# Stepwise edits to a nanobody designed against ArsD

The target is the arsenical resistance operon transcriptional repressor ArsD from *Arthrobacter*.

Target sequence: MPAIRIYEDHADTGAGGPDTDQTLMDLADNVRHLQSLGADIVRYDLASEPAAFTQGEIVRMFMQHIGSKGLPLTTVDGITVGTGTYPNRQQLLTFAGLDKATQE

Starting nanobody, numbered sequentially: QVQLQESGGGLVQAGGSLRLSCAASGTISNYSFMGWYRQAPGKEREFVATITWGGVTNYADSVKGRFTISRDNAKNTVYLQMNSLKPEDTAVYYCAVFQLLRTVEEYWGQGTQVTVSS

Backbone model:
Amino acid sequence: MPAIRIYEDHADTGAGGPDTDQTLMDLADNVRHLQSLGADIVRYDLASEPAAFTQGEIVRMFMQHIGSKGLPLTTVDGITVGTGTYPNRQQLLTFAGLDKATQE
Amino acid sequence: QVQLQESGGGLVQAGGSLRLSCAASGTISNYSFMGWYRQAPGKEREFVATITWGGVTNYADSVKGRFTISRDNAKNTVYLQMNSLKPEDTAVYYCAVFQLLRTVEEYWGQGTQVTVSS
Repeated sequence: MPAIRIYEDHADTGAGGPDTDQTLMDLADNVRHLQSLGADIVRYDLASEPAAFTQGEIVRMFMQHIGSKGLPLTTVDGITVGTGTYPNRQQLLTFAGLDKATQE
Repeated sequence: QVQLQESGGGLVQAGGSLRLSCAASGTISNYSFMGWYRQAPGKEREFVATITWGGVTNYADSVKGRFTISRDNAKNTVYLQMNSLKPEDTAVYYCAVFQLLRTVEEYWGQGTQVTVSS
């Protein structure tokens, strides 16, 4: 299963409007659903799991040079697939290799 | 392959201003960030400012409020507007591009000298 990692700063979401709240609720639901299908998806929050942001070259360099203002960062098997936006349902299905199987 | 060309350095009096430019050739992904770093004689290279493709900026504390980074994605060019310059800003300023692909790809310019006289 592809390793999907979503690096987030939930403390920085306080200025979000209704669209941001809905996006985060949809993300939580989509991640939970795909995990139940066996997808390897992990979400990291900067305040809760700071060590995760030092693991791996991409996220380490992202934090060193851009910082938390640039989050979220999404990687698949260590390859950047999104910066500054949360993945939607279709993107997560594609990343997980489940876009055909789960649509049945 | 990315190549970088800095320009705009020079000699300026304290309190003055300079605008640095850095043009990148080649393909720059929208997962890239560009930045400015500087190295004074006898010191290690230090971070000055970065900007993402989407316009998110980050600054060293020593330059906040005085320096402004910007980019023109259509021209693959990053700028550093340097105001209220101090003698301690004297350094060689390097442009860098970091592309977040399979790995982090780093590209550096040759540097441009900035000298601030008192």

All structures and outcomes here are computed predictions, and none has been confirmed by experiment.

## Step 1: V56S

Binder V56, in CDR2, rests against target K69. With serine there, the design ranks far below the start, and the edit is dropped. No reliable pose emerges, possibly because serine cannot replace valine's nonpolar contact with the lysine's hydrocarbon stem.

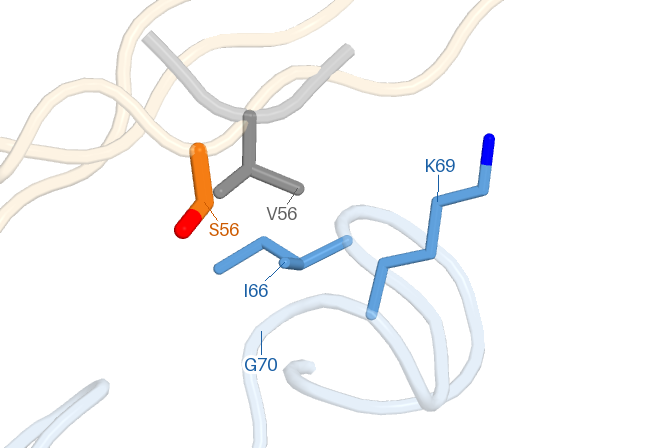
V56S beside target I66, K69 and G70, with the old side chain gray, the new one orange and target residues blue. Dashes in these pictures mark polar contacts in a single prediction; the text goes by what most predictions agree on, which may be fewer bonds.

## Step 2: F33Y

This edit adds a hydroxyl to binder F33, a CDR1 residue lying against target H65 and I66. Computed binding goes down sharply. The binder's placement becomes uncertain, which suggests that a polar ring tip is poorly accommodated against this helix.

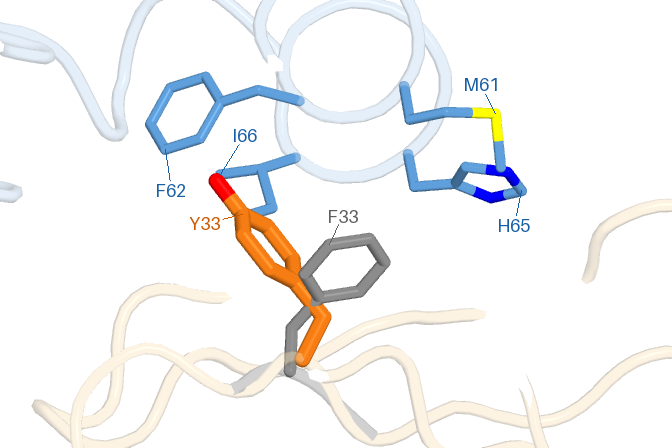
F33Y, laid onto the earlier pose, with target M61, F62, H65 and I66.

## Step 3: N58G/L100A

Binder N58 (CDR2) hydrogen-bonds to the backbone of target H65 and touches I66, while binder L100 (CDR3) contacts target I58, F62 and T80. Trimming both is expected to hurt greatly. No dependable complex is predicted, and either the lost polar group or the reduced hydrophobic surface could be responsible.

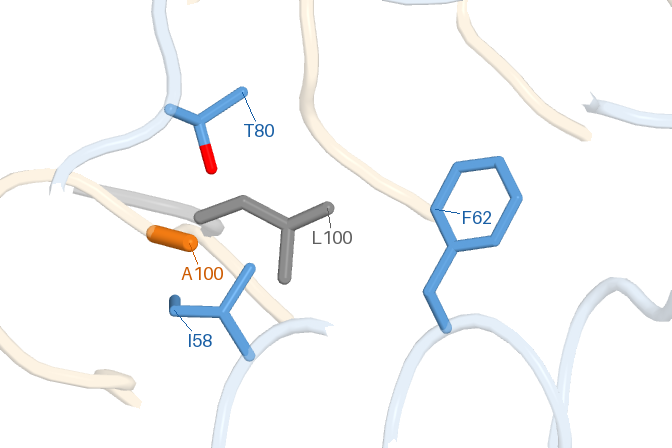
L100A, laid onto the earlier pose, with target I58, F62 and T80.

## Step 4: F98S

The ring of binder F98, in CDR3, covers target M61 and H65. Exchanging it for serine has a strongly negative predicted effect. The pose is unresolved, plausibly because a small polar residue leaves this patch uncovered.

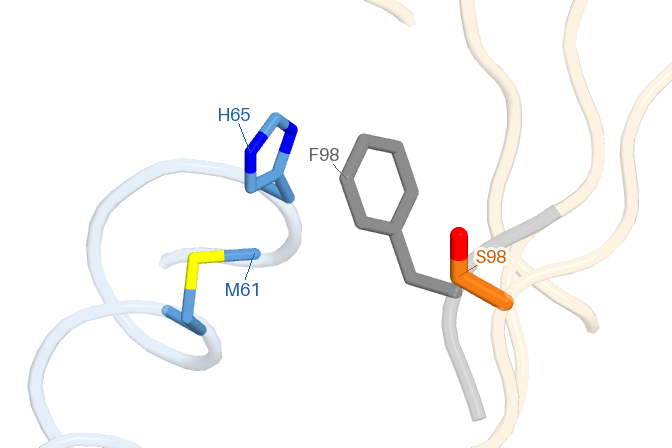
F98S with target M61 and H65.

## Step 5: F98D

Aspartate now replaces the same ring beside target M61 and H65. The variant ranks far lower and has no trustworthy pose. A carboxylate can pair with histidine, but any such gain is probably outweighed by losing the ring and burying a charge.

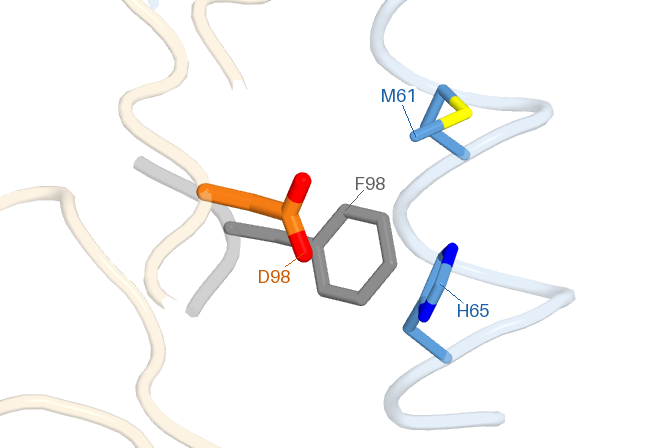
F98D with target M61 and H65.

## Step 6: N30R

Binder N30, in CDR1, only grazes target T83. With arginine, computed binding goes up, and this becomes the best design so far. R30 makes no persistent contact with the target, so the contacts do not explain the gain.

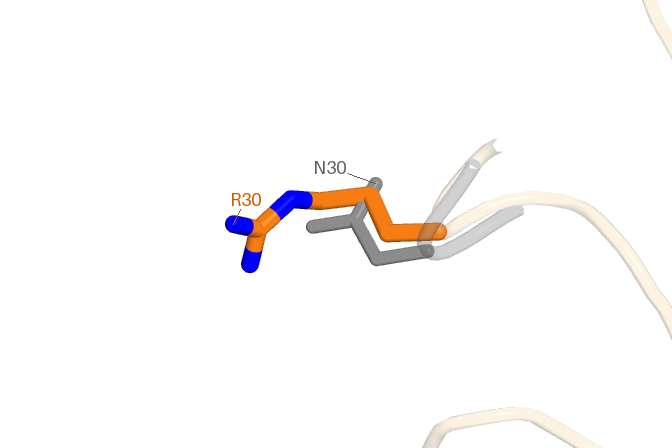
N30R, with no target residue near enough to be drawn.

## Step 7: F33Y

Tyrosine again replaces binder F33 against target H65 and I66, now with R30 present. The design ranks far lower. Again it cannot be placed reliably, so the apparent intolerance of the hydroxyl holds in both backgrounds.

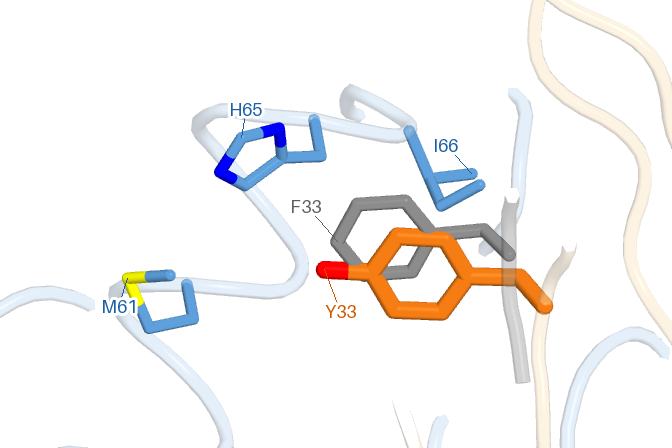
F33Y with target M61, H65 and I66.

## Step 8: V104Y

Binder V104, in CDR3, sits against target E57, I58 and M61. The modelled interface deteriorates when it becomes tyrosine. Y104 hydrogen-bonds to target H65 and, through its backbone, to E57, but leaves I58. Binder Y37 and T50 lose their packing against H65, and binder N58 loses its bond to that residue's backbone. The larger ring seems to gain its contacts by disturbing established ones.

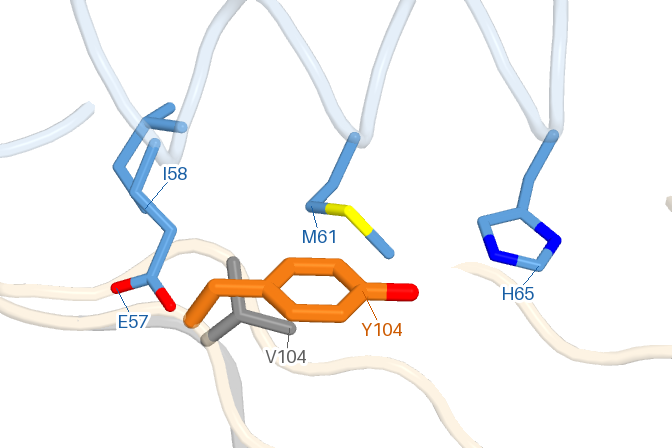
V104Y with target E57, I58, M61 and H65.

## Step 9: F33H

Histidine puts a smaller, more polar ring where binder F33 meets target H65 and I66. The predicted effect is negative and large. No clear binding mode remains, consistent with a need for a broad nonpolar face here.

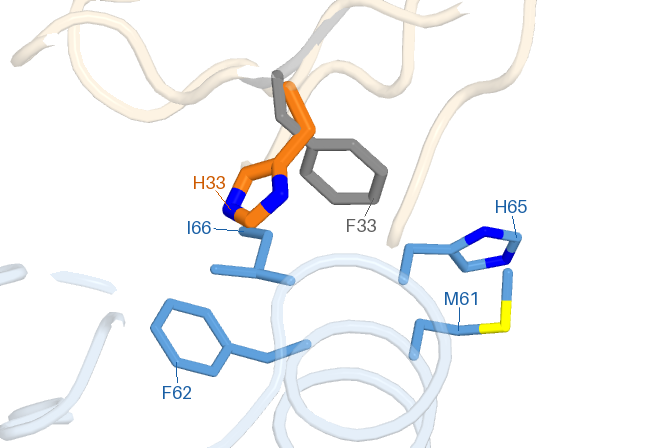
F33H, laid onto the earlier pose, with target M61, F62, H65 and I66.

## Step 10: L101G

Binder L101, in CDR3, lightly brushes target I58, G78, I79 and T80. Removing its side chain is expected to help, and L101G joins N30R in the best design so far. G101 hydrogen-bonds to target T80, including backbone to backbone, while binder L100 gives up its own backbone bond to T80. Glycine's flexibility may let the loop settle against the target strand.

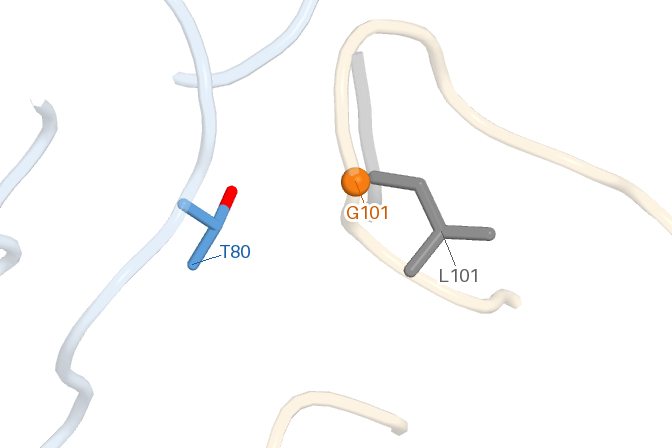
L101G with target T80.

## Step 11: Y31F/F33W

In CDR1, binder Y31 lies along target T80 through T83 and hydrogen-bonds to the V81 backbone, while binder F33 touches target H65 and I66. With both edits the modelled interface improves, and both are carried forward. F31 keeps the strand contacts without the hydrogen bond, and W33 additionally reaches target M61 and F62. Wider hydrophobic coverage by the indole is a plausible cause, but neither edit is tested alone.

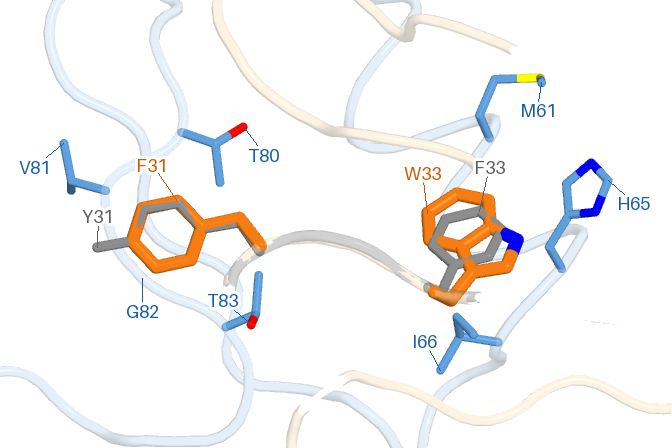
Y31F/F33W with target M61, H65, I66 and T80 through T83.

## Step 12: T50I

Binder T50, in CDR2, hydrogen-bonds to the backbone of target H65. Isoleucine sends computed binding steeply down. I50 touches target I66 but cannot make that bond. Binder W33 also loses target M61 and F62, and binder Y37 no longer rests against H65. Both the missing hydroxyl and the added bulk may contribute.

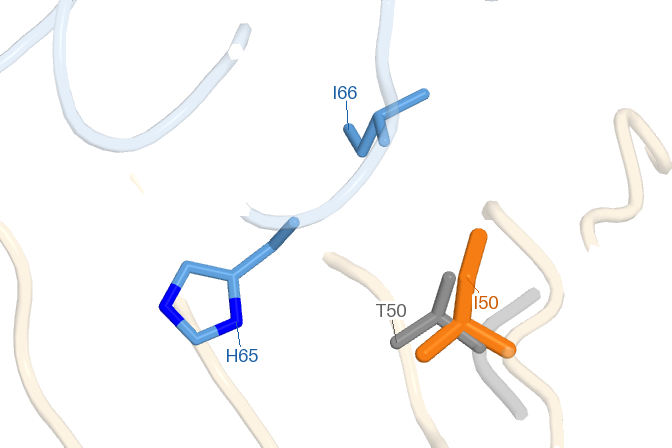
T50I with target H65 and I66.

## Step 13: F98L

Leucine keeps binder position 98 hydrophobic but removes the ring that covers target M61 and H65. The variant ranks far below the best design so far, and its pose is uncertain. Together with the serine and aspartate results, this suggests that phenylalanine's size or flat aromatic face matters beyond hydrophobicity.

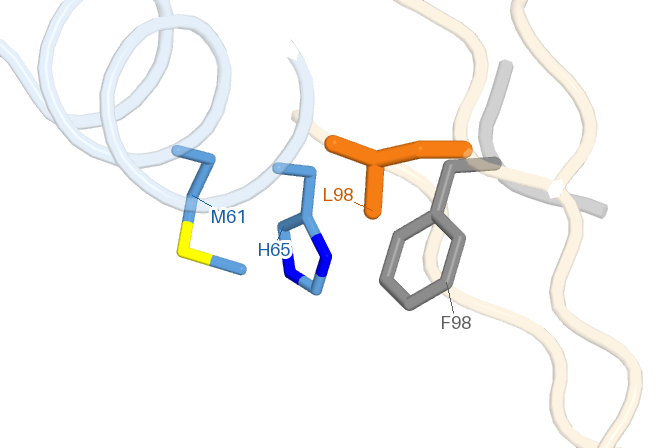
F98L with target M61 and H65.

## Step 14: T57S/N58A

In CDR2, the backbone of binder T57 hydrogen-bonds to target K69, and binder N58 now bonds to the backbones of target H65 and I66. The paired edits are expected to hurt badly. S57 and A58 retain only faint contact with those partners. Losing the asparagine amide is a likely cause, although its effect cannot be separated from that of T57S.

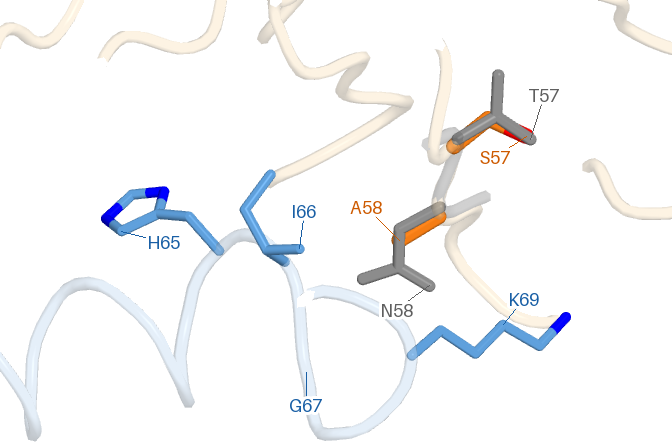
T57S/N58A with target H65, I66, G67 and K69.

## Step 15: W33M

Binder W33 spans target M61, F62, H65 and I66. With methionine, the modelled interface deteriorates severely. M33 misses M61, binder F31 loses target T83, and binder G101 loses part of its hydrogen bonding to target T80. A flexible chain probably braces the interface less well than a rigid ring.

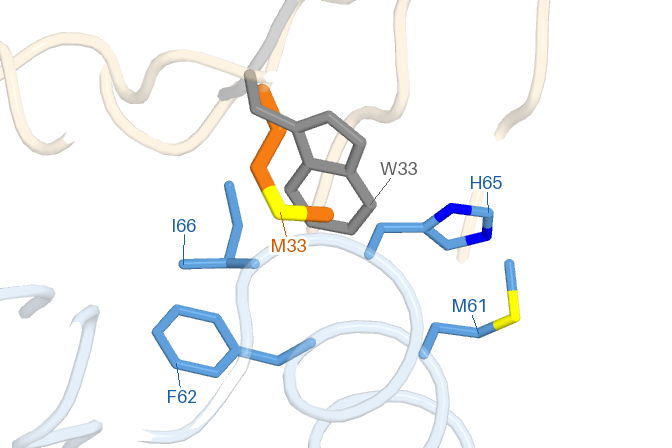
W33M with target M61, F62, H65 and I66.

## Step 16: V104P

Proline replaces binder V104 against target E57, I58 and M61. The design ranks much lower. P104 keeps those neighbours, but binder F31 loses target T83, binder W33 loses target H65, and binder N58 loses its bond to the H65 backbone. Proline's constrained backbone may shift how the whole nanobody sits.

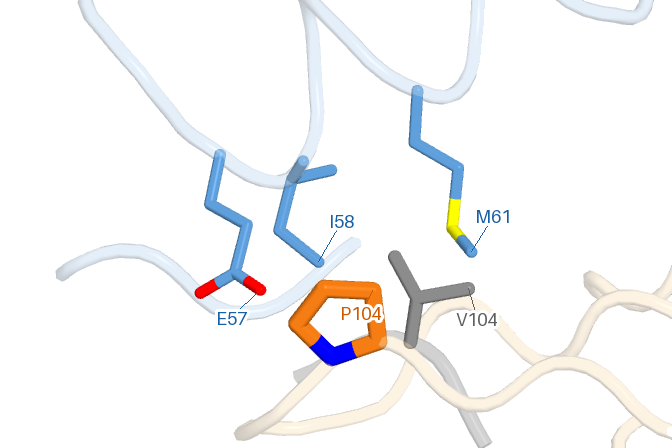
V104P with target E57, I58 and M61.

## Step 17: G101S/V104A

Binder G101 hydrogen-bonds to target T80, and binder V104 contacts target E57, I58 and M61. Computed binding goes far down when both are edited. S101 only skims the target, much as leucine did, and A104 retains just M61. Binder F31 and L100 also lose target T83 and F62, respectively. Weaker strand pairing, reduced helix coverage or both could account for the drop.

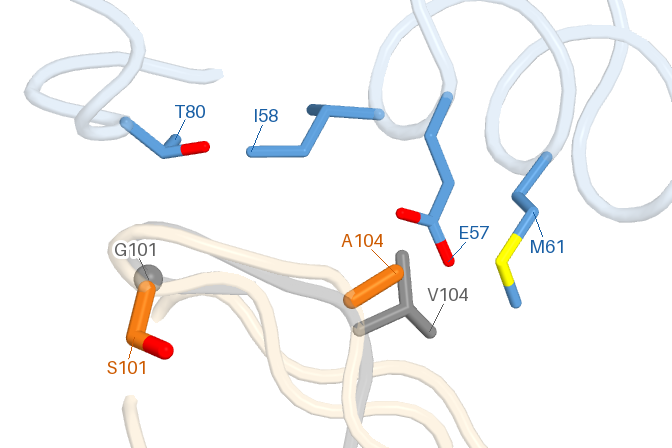
G101S/V104A with target E57, I58, M61 and T80.

## Final design: N30R/Y31F/F33W/L101G

The best design overall comes from step 11. It ranks far higher than the start, and its interface is predicted with confidence.

Final sequence: QVQLQESGGGLVQAGGSLRLSCAASGTISRFSWMGWYRQAPGKEREFVATITWGGVTNYADSVKGRFTISRDNAKNTVYLQMNSLKPEDTAVYYCAVFQLGRTVEEYWGQGTQVTVSS

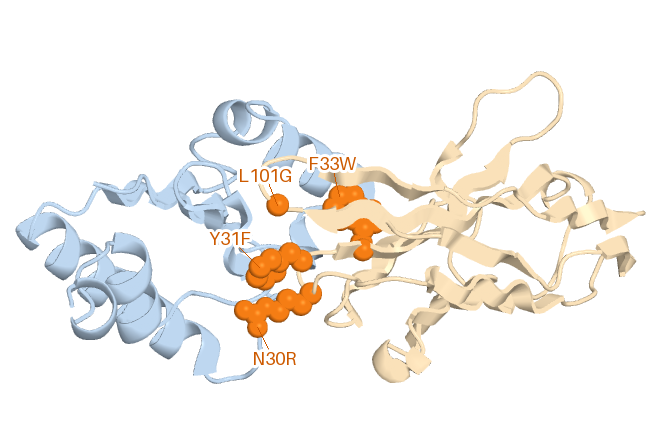
The final complex, with the target pale blue, the binder pale orange and side chains that differ from the start as orange spheres.

## What the predictions favor

The predictions favor a binder that covers the target's helical face at I58, M61, F62, H65 and I66 while pairing with the strand at T80. On the helix, they favor large, mostly nonpolar aromatics: tryptophan or phenylalanine at binder position 33, and phenylalanine at 98. Binder L100 and V104 add aliphatic cover. Along the strand, glycine is preferred at binder position 101, and the best design has phenylalanine at 31. Arginine at 30 is favored for reasons the contacts do not reveal.

In CDR2, the modelled interface keeps binder T50 and N58 bonded to the target backbone and V56 against target K69. Binder framework residue Y37 bonds to target H65, although no edit tests it.

The binder edits predicted to hurt are tyrosine, histidine or methionine at 33; serine, aspartate or leucine at 98; isoleucine at 50; serine at 56; and tyrosine or proline at 104. Shortening N58, L100 or V104 also looks unfavorable, though that evidence comes only from paired edits.